# Side-chain swaps in a minibinder against THAP domain-containing protein 1

The binder covers a surface of short strands and adjoining loops on THAP domain-containing protein 1 from Acanthomorphata. This surface presents a tyrosine, several arginines and a turn of small residues.

Target sequence: MAQSKRKCYCSVPSCSNNKQKFPYLSFHKFPVDAEKRARWVRAIKREGPSFKILRGSTFVCSRHFAPDDVYTTASGRNRIRQGAVPSGFHWNDWGKGKG

Starting design: SPSAALREAFLDDILRLIRSGPMGADDAAEEMEDFANGGGRYIQRQQRRQQRAAARSARELASELFSLLDRMDDEESKRRAKRALRRILQ

This is the structural model for those sequences.
Amino acid sequence: MAQSKRKCYCSVPSCSNNKQKFPYLSFHKFPVDAEKRARWVRAIKREGPSFKILRGSTFVCSRHFAPDDVYTTASGRNRIRQGAVPSGFHWNDWGKGKG
Amino acid sequence: SPSAALREAFLDDILRLIRSGPMGADDAAEEMEDFANGGGRYIQRQQRRQQRAAARSARELASELFSLLDRMDDEESKRRAKRALRRILQ
């Protein structure tokens, strides 16, 4: 079944990426594990009571992950390796200079 | 429903990703559920890969055949064979 991604918007502040405008980007659900999920929320600076995660509609686009954090399954789907956290954003110069 | 061979190939692909480390249980569950519910994306992708490989193989074999025919001495038979080969590839 082809995935309709008209509702896939990135949750990163000031990121307006969505699947319709950027079909080559993949959009990833937050982890099911609560501790890993909290790390993603913290990394994208969305801590606070106003940010709600709905598993069917809340995503982070692949631009915010290191290239080595993204893998592709044989079905052609891009996924985030376990343990990865979003790390590249406009406010940290897309991860440039980190050690 | 997926063939036994296709099912085996899918499970092998999943096993490789789990063994090499990137795929966790939640991703594996989603891939397996998608496959169990019809597997259309995986099936279509495997069919396209097989079709491309078969087409490439036929072109490679034909190229070698054209080269071998060119080296033969019987001009009339060479023309007949080349004409038939082109029809096979259409």

All outcomes come from assessing interfaces in predicted structures, so neither is measured. Each candidate is built on the running best and compared with it, beginning with the starting design.

## Helix 1 and its loop against the target strands

The first candidate, D13Y/L17A/G24D/D27E, scores far below the starting design. Originally, binder Leu17 rests against target Tyr71 and Thr73, while binder Asp27 hydrogen-bonds to Tyr71 and pairs with target Arg79. Trimming the leucine and lengthening the acid may disturb this patch, but the variant has no reliable placement from which to read new contacts.

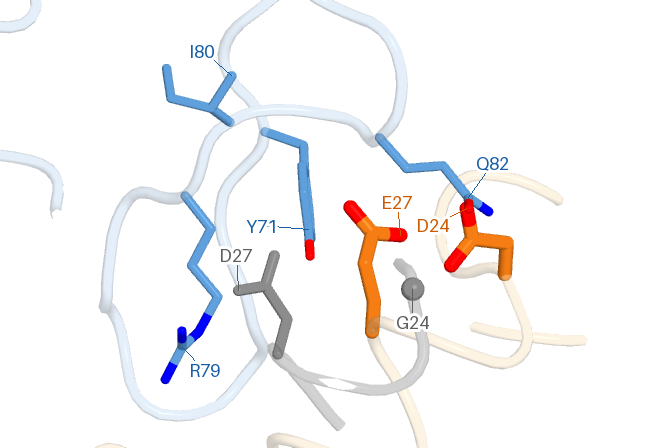
D27E and G24D are overlaid on the earlier pose near target Tyr71, Arg79, Ile80 and Gln82, with old side chains gray, new ones orange and target residues blue. These views use one predicted model apiece and draw its polar contacts as dashes; the text goes by what most predictions agree on, which may be fewer bonds.

D13K/P22A/D26E/R41Y is predicted to destabilize the complex. Binder Pro22 lies against target Tyr71 and Arg81 and shares a backbone hydrogen bond with Gln82. Alanine offers less surface and a more flexible backbone, a possible cost, although the new arrangement is uncertain.

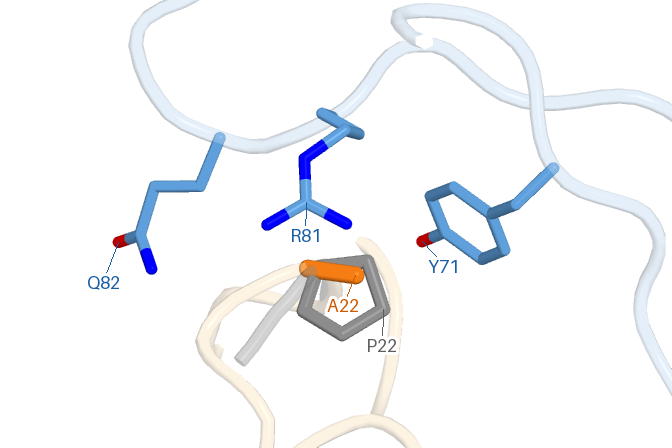
P22A is shown beside target Tyr71, Arg81 and Gln82.

With D13P/L17G, the design scores below the running best. Binder Asp13 and Leu17 normally cover target Tyr71, Thr73 and Ala74. Proline and glycine both tend to weaken helices, which could explain why no clear binding mode emerges.

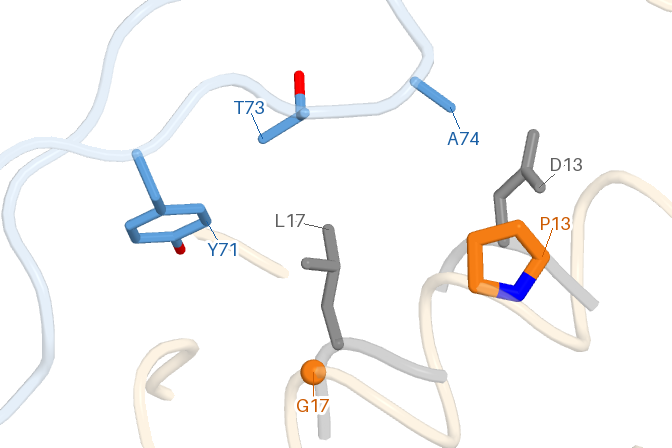
L17G and D13P face target Tyr71, Thr73 and Ala74.

## The helices around the target turn

The candidate D13F/D26F/D34S/Y42R scores far lower and cannot be positioned reliably. It removes the charge that pairs binder Asp34 with target Arg77, and replaces a ring lying on target Ala74 and Ser75 with arginine. Both changes plausibly suit a basic surface poorly.

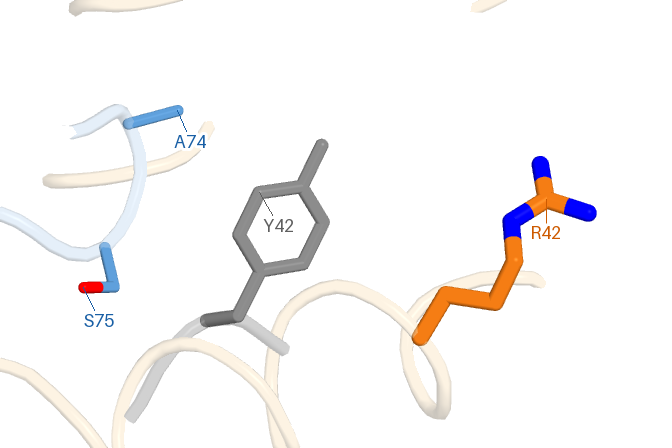
Y42R is superimposed on the earlier pose beside target Ala74 and Ser75.

D13E/M23E/E30Y/R45D is predicted to destabilize the complex greatly. In the running best, binder Met23 touches target Tyr71, binder Glu30 pairs with target Arg77 and Arg79, and binder Arg45 hydrogen-bonds to the backbone of target Ala74. Aspartate cannot donate such a bond, though the unresolved pose leaves the cause open.

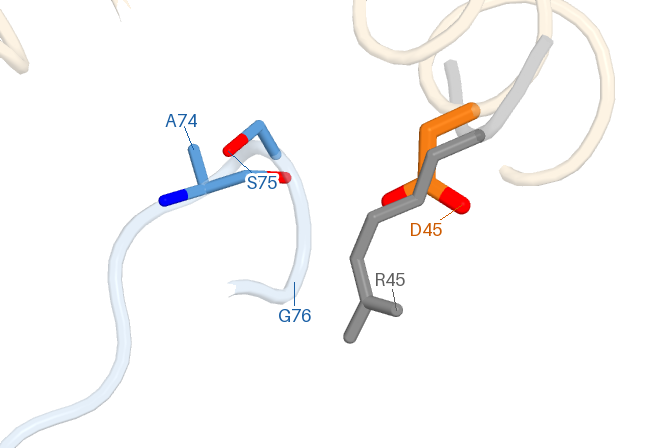
R45D is mapped onto the earlier pose at target Ala74, Ser75 and Gly76.

Next, D13L/L17T/G21L/R41L scores far below the running best, with no dependable placement. The backbone of binder Gly21 bonds to target Gln82, and leucine may restrict that loop's shape. Threonine at binder position 17 would also offer target Tyr71 less nonpolar surface.

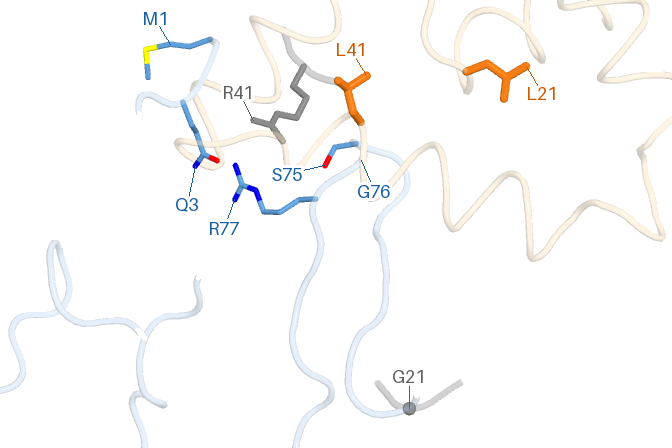
R41L and G21L appear on the earlier pose with target Met1, Gln3, Ser75, Gly76 and Arg77.

## Helix 2 and the target arginines

For D26I/E30Y/R45T, the prediction is a large destabilization. Helix 2 loses acidic side chains, including Glu30 with its salt bridges, and threonine probably cannot reach the target turn as binder Arg45 does. The replacements' own contacts remain undetermined.

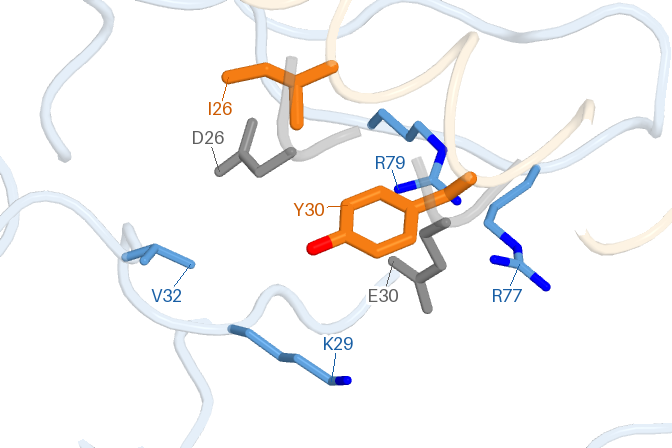
E30Y and D26I are laid over the earlier pose near target Lys29, Val32, Arg77 and Arg79.

D27Q/R41L scores below the running best, and its position is uncertain. Glutamine can hydrogen-bond but lacks the charge that pairs binder Asp27 with target Arg79. Removing binder Arg41 might ease repulsion from target Arg77, but it also alters a contact with target Ser75.

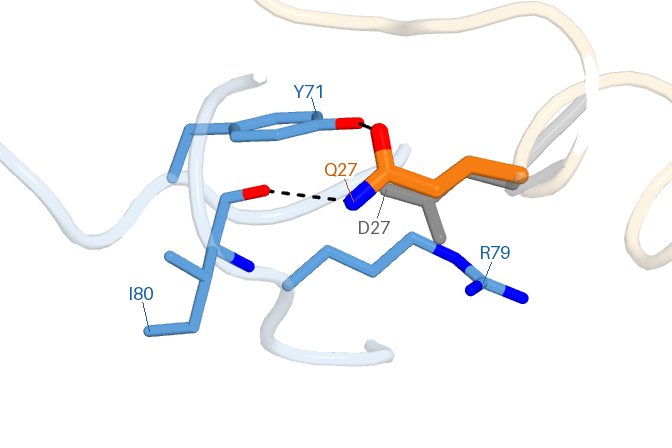
D27Q is drawn with target Tyr71, Arg79 and Ile80.

The pair P22L/E31K scores far lower. Binder Glu31 hydrogen-bonds to target Thr73 and Ser75 and pairs with Arg79, so lysine likely turns attraction into repulsion. No trustworthy pose results, and losing the loop proline may contribute too.

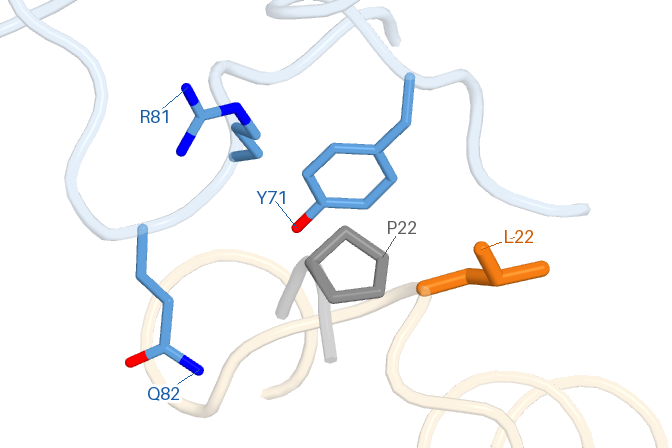
P22L is set on the earlier pose against target Tyr71, Arg81 and Gln82.

D26E/D34E is predicted to stabilize the complex and becomes the running best. Binder Asp26 only grazes target Val32, whereas Glu26 lies against it, hydrogen-bonds to its backbone and forms a salt bridge with target Arg55. Binder Glu34 keeps the pairing with target Arg77, while binder Glu30 loses its own. The extra methylene at position 26 seems to supply useful reach, although neither swap is tested alone and D26E also appears in the lower-scoring second candidate.

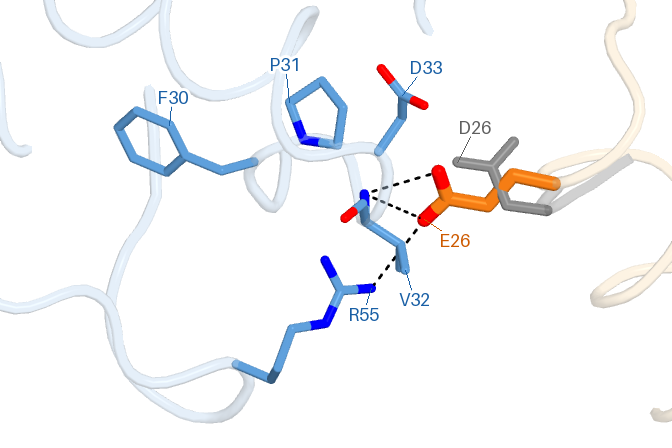
D26E is shown among target Phe30, Pro31, Val32, Asp33 and Arg55.

On this background, D27N/Y42F scores far below the running best and has no well-defined pose. Asparagine preserves the size of binder Asp27 but cannot form its salt bridge to target Arg79. That suggests the charge matters, though binder Tyr42 loses its hydroxyl at the same time.

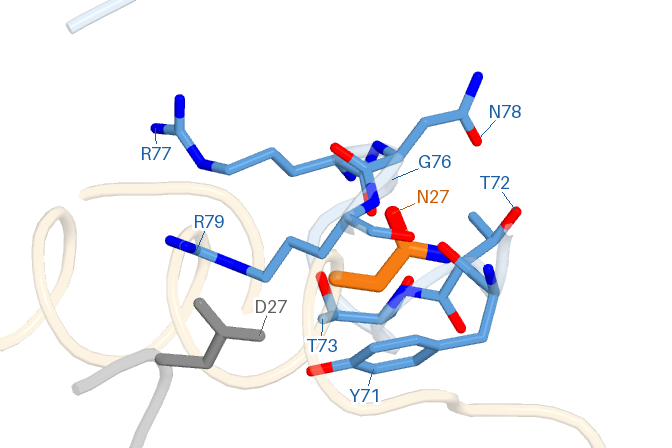
D27N is overlaid on the earlier pose near target Tyr71, Thr73, Arg77 and Arg79.

P22E/E34K/R41K is predicted to destabilize the complex severely. It puts a positive charge where binder Glu34 meets target Arg77, removes the proline beside target Tyr71, and replaces binder Arg41, now bonded to the backbone of target Ser75. Without a credible new pose, any of these could be responsible.

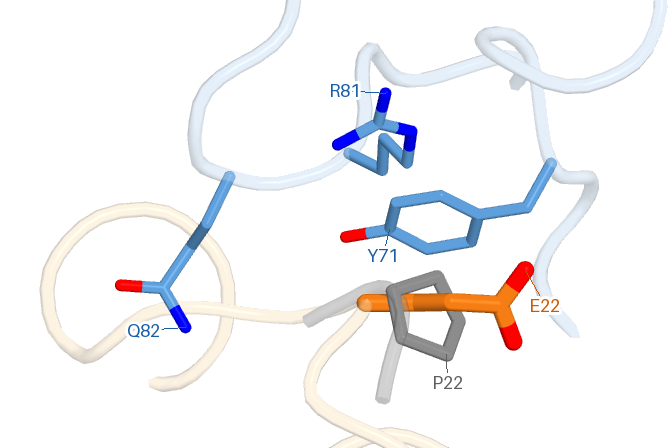
P22E sits near target Tyr71, Arg81 and Gln82.

Shortening two acids, E26D/E31D scores far lower. Binder Glu26 reaches target Val32 and Arg55, and binder Glu31 reaches target Thr73, Ser75, Arg77 and Arg79. Charge is unchanged, yet the placement becomes unreliable, implying that length matters at one or both positions.

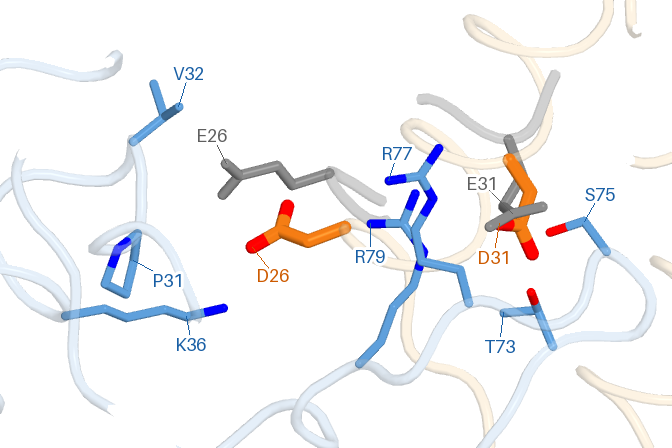
E31D and E26D are placed on the earlier pose with target Val32, Thr73, Ser75, Arg77 and Arg79.

## Helices 1 and 3 along the strand and turn

A4R/A9F/E30D/Q46L scores far above the running best and replaces it. Binder Phe9 reaches target Ala74, where alanine makes no lasting contact, and binder Leu46 covers Ala74 and Ser75, where glutamine only brushes Ala74. Binder Asp30 retains the salt bridge to target Arg79, and position 4 stays without a stable partner.

Elsewhere, binder Asp13 and Arg45 gain hydrogen bonds to the turn's backbone and binder Arg49 settles against target Ser75, while binder Glu31 and Arg41 lose their hydrogen bonds in this region. Enclosing the small turn residues with nonpolar side chains is a plausible source of the gain, but no swap is isolated.

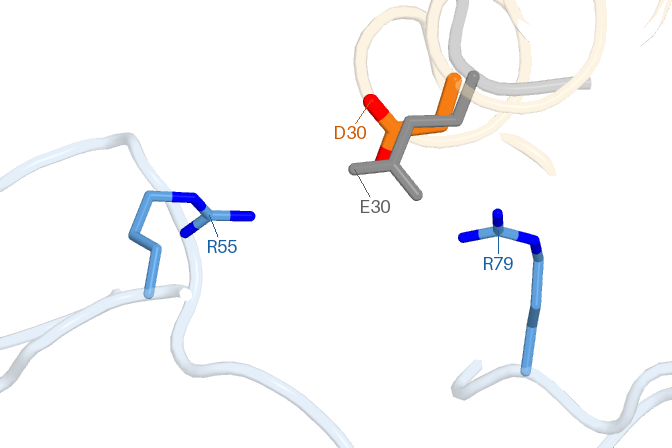
E30D is displayed with target Arg55 and Arg79.

I18V/Y42L/Q51R is predicted to stabilize the complex further, and all three swaps carry forward. Binder Leu42 only skims target Ser75, against which tyrosine rests, and binder positions 18 and 51 have no persistent target contact before or after. Binder Met23 loses its backbone bond to target Gln82, binder Asp30 its salt bridge, and binder Glu31 its contact with target Thr73. These changes do not explain the gain.

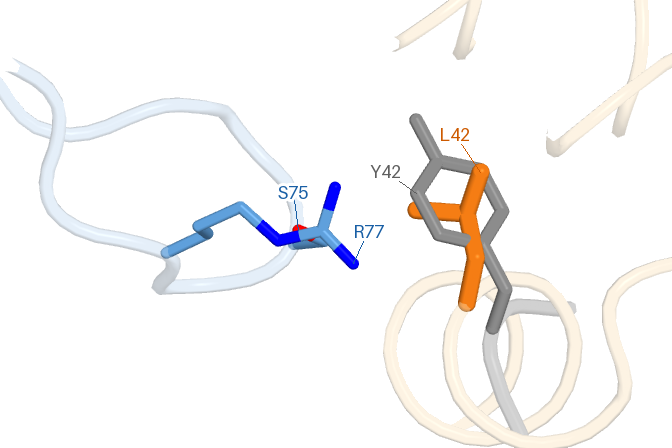
Y42L appears beside target Ser75 and Arg77.

L17A/M23V/D27F/R45T scores far below the running best. Binder Leu17, Met23 and Asp27 all meet target Tyr71, and binder Arg45 bonds to the backbone of target Ser75 and Gly76. The swaps probably disrupt both patches and the pairing with target Arg79, although the variant cannot be placed with confidence.

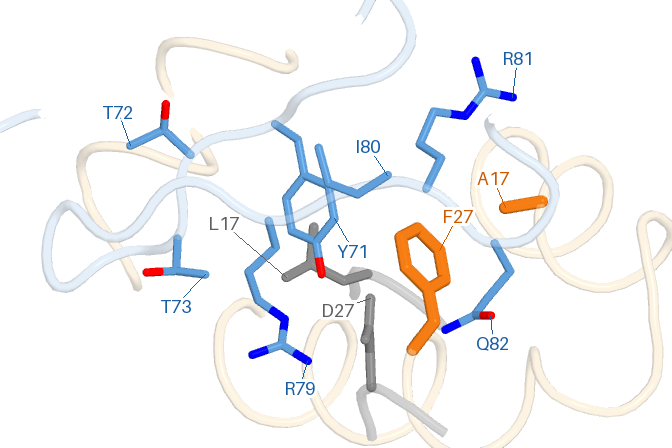
D27F and L17A are shown with target Tyr71, Thr73, Arg79 and neighboring residues.

## The assembled interface

The overall best carries A4R/A9F/I18V/D26E/E30D/D34E/Y42L/Q46L/Q51R. It scores far above the starting design, and its interface is predicted with confidence.

Final sequence: SPSRALREFFLDDILRLVRSGPMGAEDAADEMEEFANGGGRLIQRLQRRQRRAAARSARELASELFSLLDRMDDEESKRRAKRALRRILQ

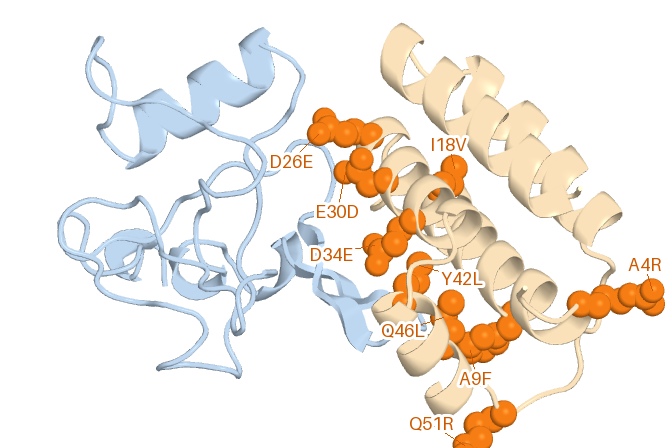
The whole final complex shows the target in pale blue, the binder in pale orange, and side chains that differ from the start as orange spheres.

The predictions favor a binder that surrounds target Tyr71 with nonpolar Leu17, Pro22 and Met23, and links Tyr71 and target Arg79 through Asp27. They favor long acids on helix 2: Glu26 toward target Val32 and Arg55, Glu31 toward target Arg77 and Arg79, and Glu34 toward Arg77. At the target's Ala74–Gly76 turn, they favor hydrophobic cover from binder Phe9 and Leu46, with binder Asp13 and Arg45 bonding to the exposed backbone.

Because the swaps come in groups, these preferences are inferences. The changes to avoid appear to be neutralizing Asp27, reversing the charge of Glu31 or Glu34, shortening Glu26 and Glu31 together, shrinking Leu17, replacing Pro22 or Arg45, and placing helix-breaking residues in helix 1.